# Nanobody substitutions against ribonuclease P protein component 4

The target, ribonuclease P protein component 4 from Methanosarcinales: MRRKNKKEWIREMAHKRIRLLFKLAEESFEKAPRLSNRYVQLAKKISMRHRIRMPRALKRRICKECGTFLVPGSNCRIRIRNDRILTTCLECGMIMRIPF

The starting nanobody: QVQLVESGGGLVQPGGSLRLSCAASGFDFDDVWMNWYRQVPGQGLEWVTSILTVGNTYYADSVKGRFTVSRDNPKSTVSLQMNSLKPEDTGVYYCMALDFSPDDDEHWGQGTQVTVSS

A model of the two together, with the target as the first chain:
């Protein structure tokens, strides 16, 4: 049986936990949006603790200013201008500019 | 190789219906958000609707109650049912996948034309 080094295994488990937390945030968003925010904030903490680069698409679902889990058409507004996607967090007004 | 191919566009009279389809390949379809955007003549690109990995759906105010997005993960397809179509719905409709893989890519289709005119 081949043993993975401890650091590689810890990083693998951390990636799985981050993705799981985002799925939990999706599932809880309609009934418990504050819990969704807690889930994505925990995922961010795990990313920082283990120095794991969070996938850009996931990172962009967290408001950089207030930490809210961003869902299009609900708590954020999406506009397209100058070849960029503008995501406005409706909780705090932060505008995230995403090139595409 | 990632591909998104839209279909189902056409010419329809105001009040009519169309069903758009988007066939996906080359990525893990189960683990992406699927989105529809439209290019409206003279107004640029607009977000229309999103469907999350868990199946929750969200719509732009201009299409709420008229459009319904759905996904069929075993077939790697997303569909947009468009009812009560209006001339202002005219445009090129694109599907887009937000891929949460380490490559971190947005994947866009080539678009399908929808024309609502009498």

All structures and binding effects here are computed, and none is measured. Residues are numbered sequentially along each chain, without an antibody numbering scheme.

The site spans a target helix bearing Arg19, Lys23, Glu26 and Glu30, a basic stretch from Arg56 to Arg61, and a largely nonpolar surface of loops and strands. The binder's CDR1 and CDR2 meet the helix, CDR3 lies along the basic stretch, and the framework covers the nonpolar surface. Each candidate makes one substitution in the incumbent, the best design so far.

## N56R

Q: Is N56R, in CDR2, likely to strengthen binding?

A: No, it probably weakens it greatly. The binder's Asn56 only grazes target Glu26 and Glu30, whereas arginine hydrogen-bonds to the Glu26 backbone and rests against Glu30. Elsewhere, binder Asp31 loses its packing on target Arg19, and binder Trp33 on target Pro72. The long side chain may disturb the wider fit. Asn56 stays.

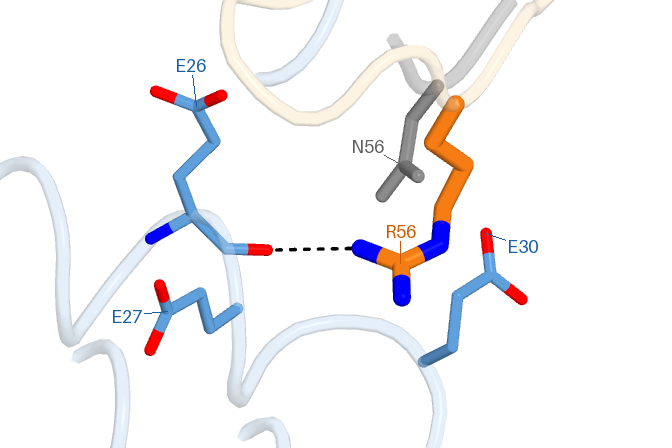
N56R beside target Glu26, Glu27 and Glu30, with the old side chain gray, the new one orange and target residues blue. Only one of the repeated predictions is pictured each time, with dashes for its possible hydrogen bonds; the text follows the consensus of the predictions, so the two can differ.

## N56D

Q: What happens to binding if we go with N56D?

A: It is predicted to get much weaker, and the candidate cannot be placed reliably on the target. Aspartate resembles asparagine in shape but would bring negative charge near target Glu26 and Glu30. Since arginine also fares badly, a small, neutral residue seems to suit this spot. Asn56 stays.

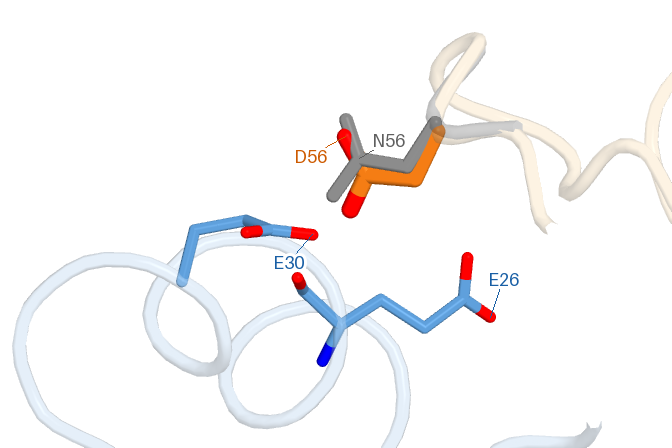
N56D laid onto the incumbent's pose, with target Glu26 and Glu30.

## W33Y

Q: Does W33Y, in CDR1, weaken or strengthen the binder's association with the target?

A: Neither, by prediction. The binder's Trp33 hydrogen-bonds to target Glu26 and lies against Glu26, Arg61, Phe69 and Pro72. Tyrosine keeps the bond but trades Phe69 and Pro72 for Leu58. Binder Asn56 and Phe100 also gain hydrogen bonds, to target Glu26 and Arg19 respectively. Gains and losses appear to cancel, and Trp33 remains.

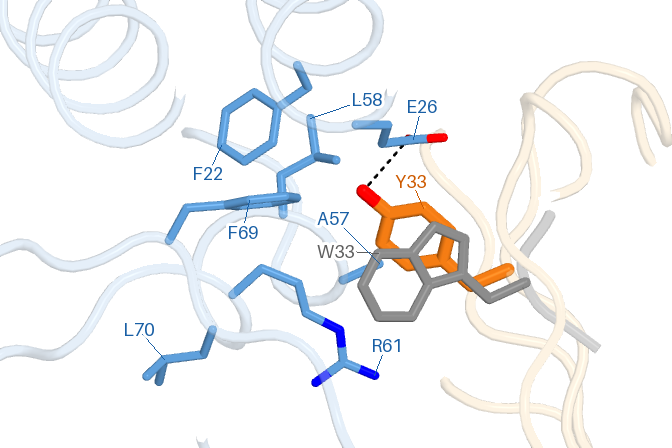
W33Y among target Glu26, Leu58, Arg61 and Phe69.

## Y58H

Q: Is Y58H, in CDR2, likely to tighten binding?

A: No, a large loss is expected. The binder's Tyr58 hydrogen-bonds to target Glu30 and nestles against Phe29, Glu30, Val71 and Ser74. Histidine preserves the bond but none of the packing, which suggests that the larger ring's surface contact matters. Tyr58 is kept.

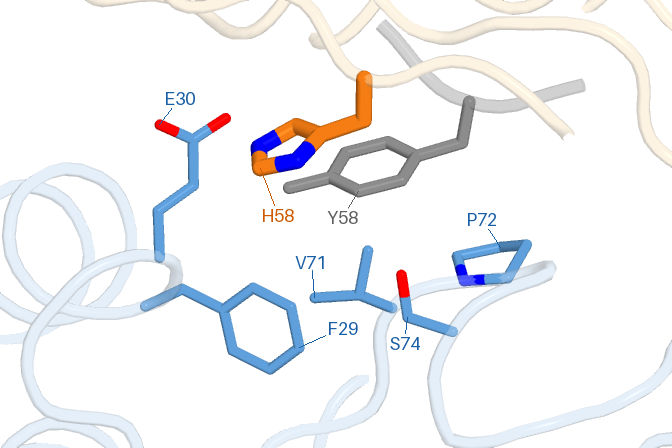
Y58H with target Phe29, Glu30, Val71 and Ser74.

## L52V

Q: What does L52V, in CDR2, do to binding?

A: Modelled binding gets weaker. Leucine and valine both touch target Glu26, but binder Asp31 no longer packs against target Arg19. The shorter, beta-branched valine may seat the loops differently, though the contacts offer little explanation. Leu52 stays.

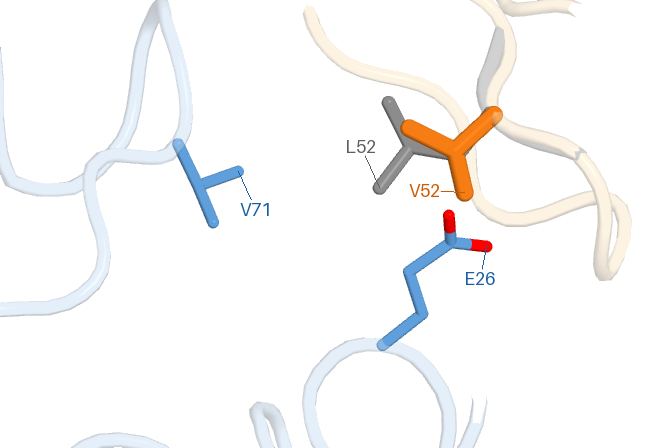
L52V near target Glu26 and Val71.

## Y58D

Q: Does Y58D weaken or strengthen the association?

A: It is predicted to weaken it sharply, and no dependable bound arrangement emerges. Aspartate removes the ring that covers target Phe29, Val71 and Ser74, and would put an acid beside Glu30. As with histidine, lost packing is a plausible cause, perhaps compounded here by repulsion. Tyr58 remains.

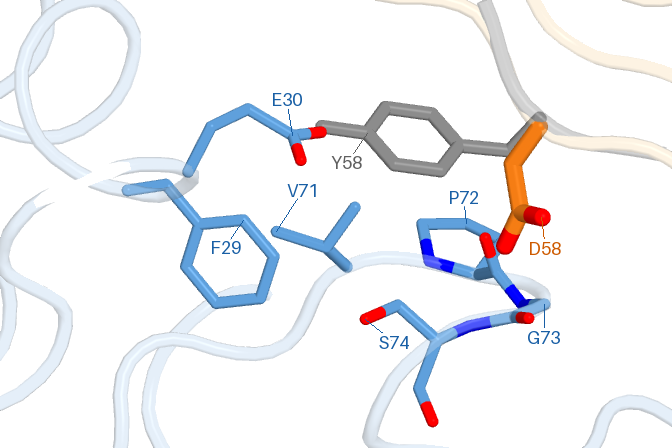
Y58D laid onto the incumbent's pose, with target Phe29, Glu30, Val71 and Ser74.

## L98D

Q: Is L98D, in CDR3, likely to strengthen binding?

A: Yes, likely by a wide margin. The binder's Leu98 merely brushes target Arg61, while aspartate forms a salt bridge with Arg60. Binder Asp104 gains another with target Arg53. An underused hydrophobic side chain gives way to a charge that complements the basic stretch, which probably explains the gain. This candidate becomes the incumbent.

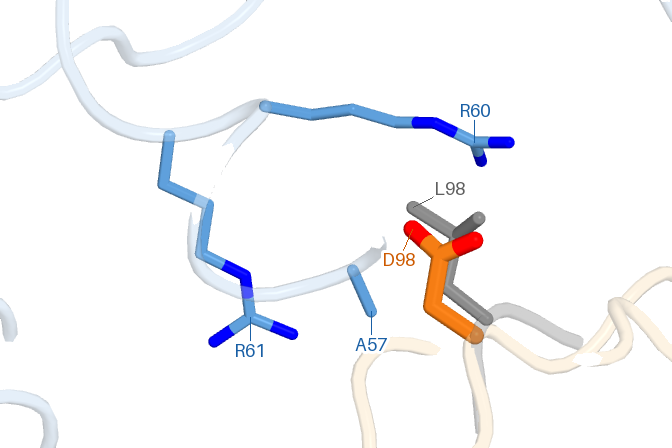
L98D with target Ala57, Arg60 and Arg61.

## F100I

Q: What happens to binding with F100I, in CDR3?

A: It is predicted to improve. The binder's Phe100 sits against target Arg19, Ala57 and Leu58, and isoleucine exchanges Ala57 for Pro55. The gain comes even though binder Asp104 loses its bridge to target Arg53. A less bulky side chain may fit more comfortably here. The incumbent now carries L98D and F100I.

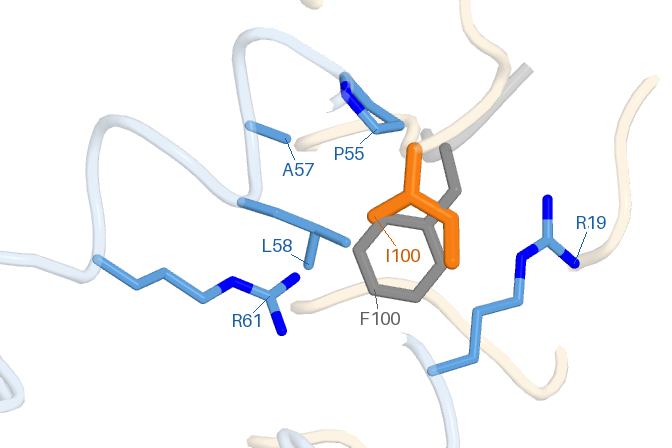
F100I among target Arg19, Pro55, Ala57 and Leu58.

## W33Y with Asp98 and Ile100

Q: Does W33Y weaken or strengthen the association in this incumbent?

A: It weakens it greatly in the model. Tyrosine again keeps the hydrogen bond to target Glu26 and gives up Phe69 and Pro72, but this time does not pick up Leu58. Binder Ile100 loses target Arg19 and Leu58, and binder Asp31 loses its salt bridge to Arg19, while binder Asp99 gains contact with target Ala57.

The earlier tolerance of tyrosine may have depended on the original CDR3, although the roles of its two substitutions cannot be separated. Trp33 stays.

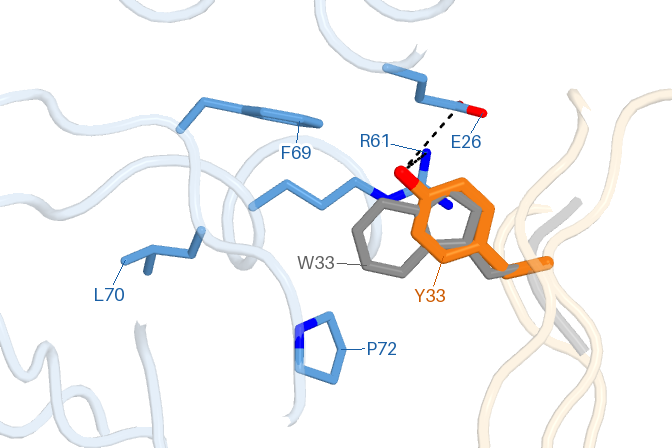
W33Y with target Glu26, Arg61, Phe69 and Pro72.

## E106R

Q: Is E106R, in CDR3, likely to strengthen binding?

A: Yes, likely. The binder's Glu106 has a salt bridge with target Arg60. Arginine instead packs against target Arg60 and Phe100, despite bringing like charges together. Binder Asn56 gains a hydrogen bond to the target's Glu26 backbone, and binder Asp105 loses a bridge to target Arg56.

The contacts do not readily explain the gain. With binder Asp98 already pairing with Arg60, a second acid may be unhelpful in this very acidic loop. E106R joins the incumbent.

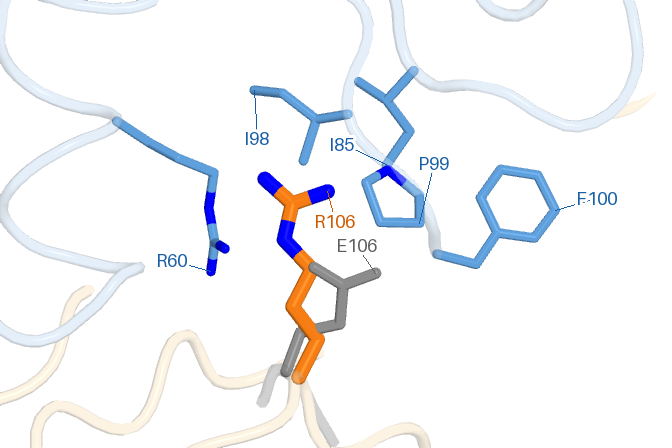
E106R with target Arg60, Ile85, Ile98 and Phe100.

## R106Q

Q: What happens to binding if we go on to R106Q?

A: Nothing really; it is predicted to be roughly unchanged. Glutamine removes both the charge conflict and the packing, only skimming target Arg60, Ile85, Ile98, Pro99 and Phe100. This suggests that the previous gain owes more to removing glutamate than to adding arginine. Arg106 is retained.

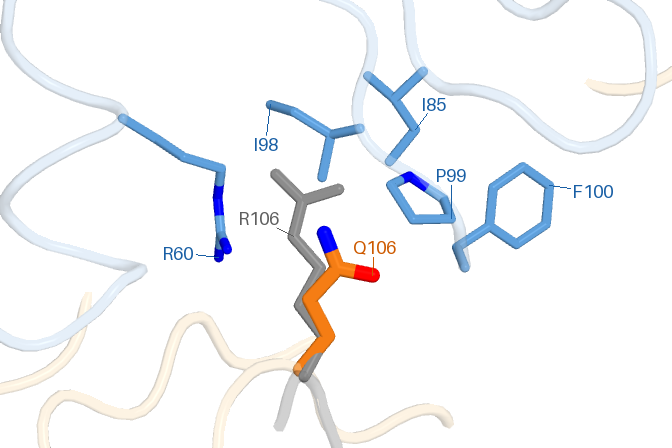
R106Q with target Arg60, Ile85, Ile98, Pro99 and Phe100.

## S101T

Q: Does S101T, in CDR3, weaken or strengthen the association?

A: Neither, as modelled. The binder's Ser101 makes only glancing contact with target Pro55, and threonine has no lasting partner. An extra methyl group probably matters little at the edge of the interface. Ser101 stays.

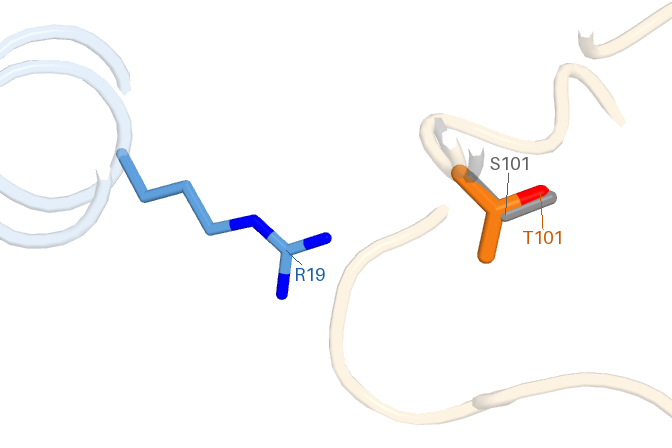
S101T near target Arg19.

## L52Y

Q: Is L52Y likely to strengthen binding?

A: No, it probably weakens it severely. Tyrosine touches target Glu26 as leucine does, but binder Trp33 loses target Phe69 and Pro72, and binder Ile100 loses target Arg19. The ring may crowd its neighbors. With the smaller valine also faring worse, this position appears to need leucine's size and shape. Leu52 is kept.

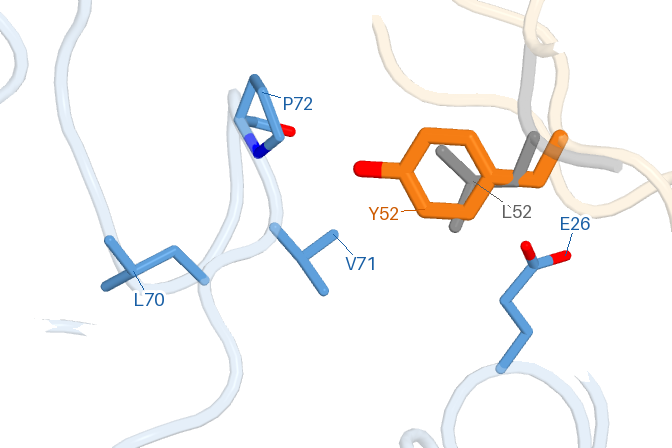
L52Y with target Glu26, Leu70, Val71 and Pro72.

## D30G

Q: What does D30G, in CDR1, do to binding?

A: Predicted binding stays about the same. The binder's Asp30 has no persistent target contact, and glycine just grazes target Lys23. Binder Asp105 recovers its salt bridge with target Arg56, without evident benefit. The side chain at position 30 seems to contribute little, and Asp30 remains.

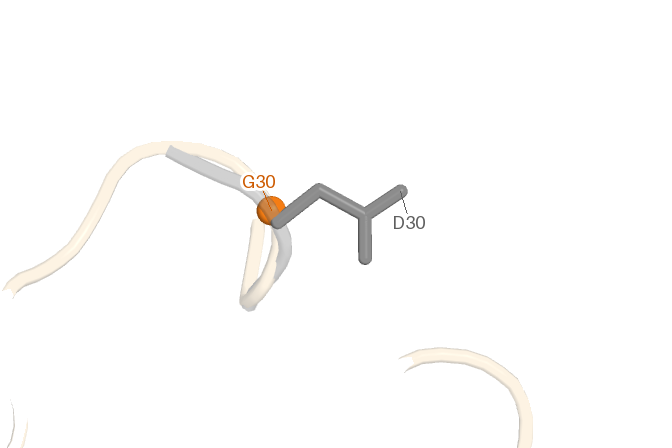
D30G, with no target residue close enough to be drawn.

## R106Y

Q: Does R106Y weaken or strengthen the association?

A: It is expected to do neither. Tyrosine replaces the charge conflict with a hydrogen bond to target Arg60, and adds target Ile85 and Ile98 to the packing on Arg60 and Phe100. Binder Ser50 and Asp98 also gain contact with target Pro72 and Ala57 respectively, and binder Asp105 bridges to target Arg56.

Why these additions bring no gain is unclear, but the result fits a position that accepts varied nonacidic side chains. Arg106 stays.

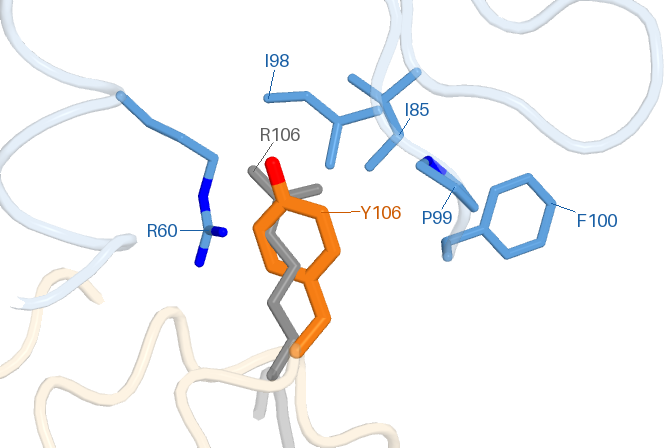
R106Y with target Arg60, Ile85, Ile98 and Phe100.

## I100Q

Q: Is I100Q likely to strengthen binding?

A: No, it is probably neutral. The binder's Ile100 rests on target Arg19 and Leu58, and glutamine keeps only Leu58. Since a polar residue does about as well, shedding phenylalanine's bulk may matter more here than being hydrophobic. Ile100 is retained.

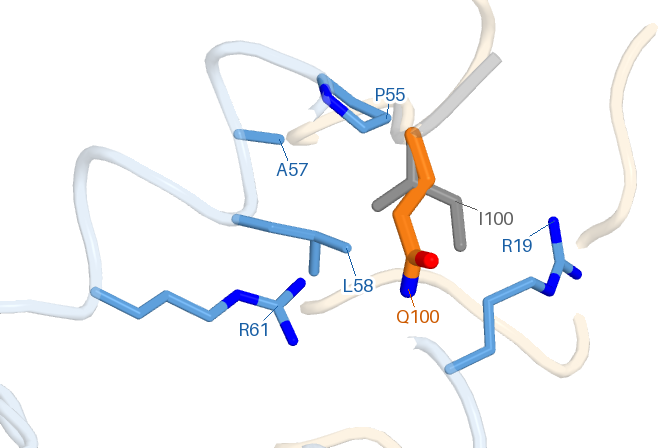
I100Q among target Arg19, Pro55, Ala57 and Leu58.

## The resulting design

The best design overall carries L98D, F100I and E106R, all in CDR3. Its interface is modelled with confidence, and it is predicted to bind far better than the starting nanobody.

Its sequence: QVQLVESGGGLVQPGGSLRLSCAASGFDFDDVWMNWYRQVPGQGLEWVTSILTVGNTYYADSVKGRFTVSRDNPKSTVSLQMNSLKPEDTGVYYCMADDISPDDDRHWGQGTQVTVSS

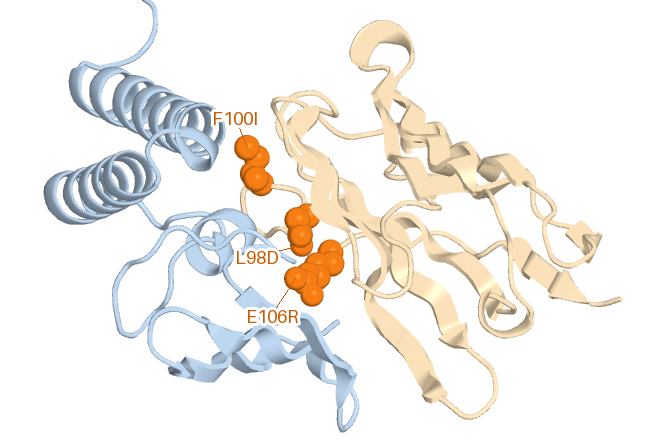
The final complex, with the target pale blue, the binder pale orange and the side chains that differ from the start as orange spheres.

## What this target wants from a binder

The predictions favor preserving the binder residues around target Glu26 and Glu30: tryptophan at 33 for a hydrogen bond and broad packing, leucine at 52 for fit, neutral asparagine at 56, and tyrosine at 58 to bond with Glu30 while covering Val71 and Ser74.

Other contacts persist but are untested by substitution. Binder Thr53 and Val54 hydrogen-bond to target Glu26, binder Asp31 pairs with target Lys23, and binder Asp104 bonds to the target backbone at Arg56 and Ala57. The framework's Tyr37, Leu45 and Trp47 cover the nonpolar surface around target Pro72, Ile78 and Ile80.

In CDR3, the predictions favor aspartate at 98 to pair with target Arg60, a medium-sized side chain at 100 against target Leu58, and a nonacidic residue at 106, where arginine, glutamine and tyrosine perform alike. Binder positions 30 and 101 tolerate the changes tried.

They disfavor either charge at binder position 56, smaller side chains at 58, shrinking or enlarging Leu52, and tyrosine at 33 once CDR3 carries Asp98 and Ile100.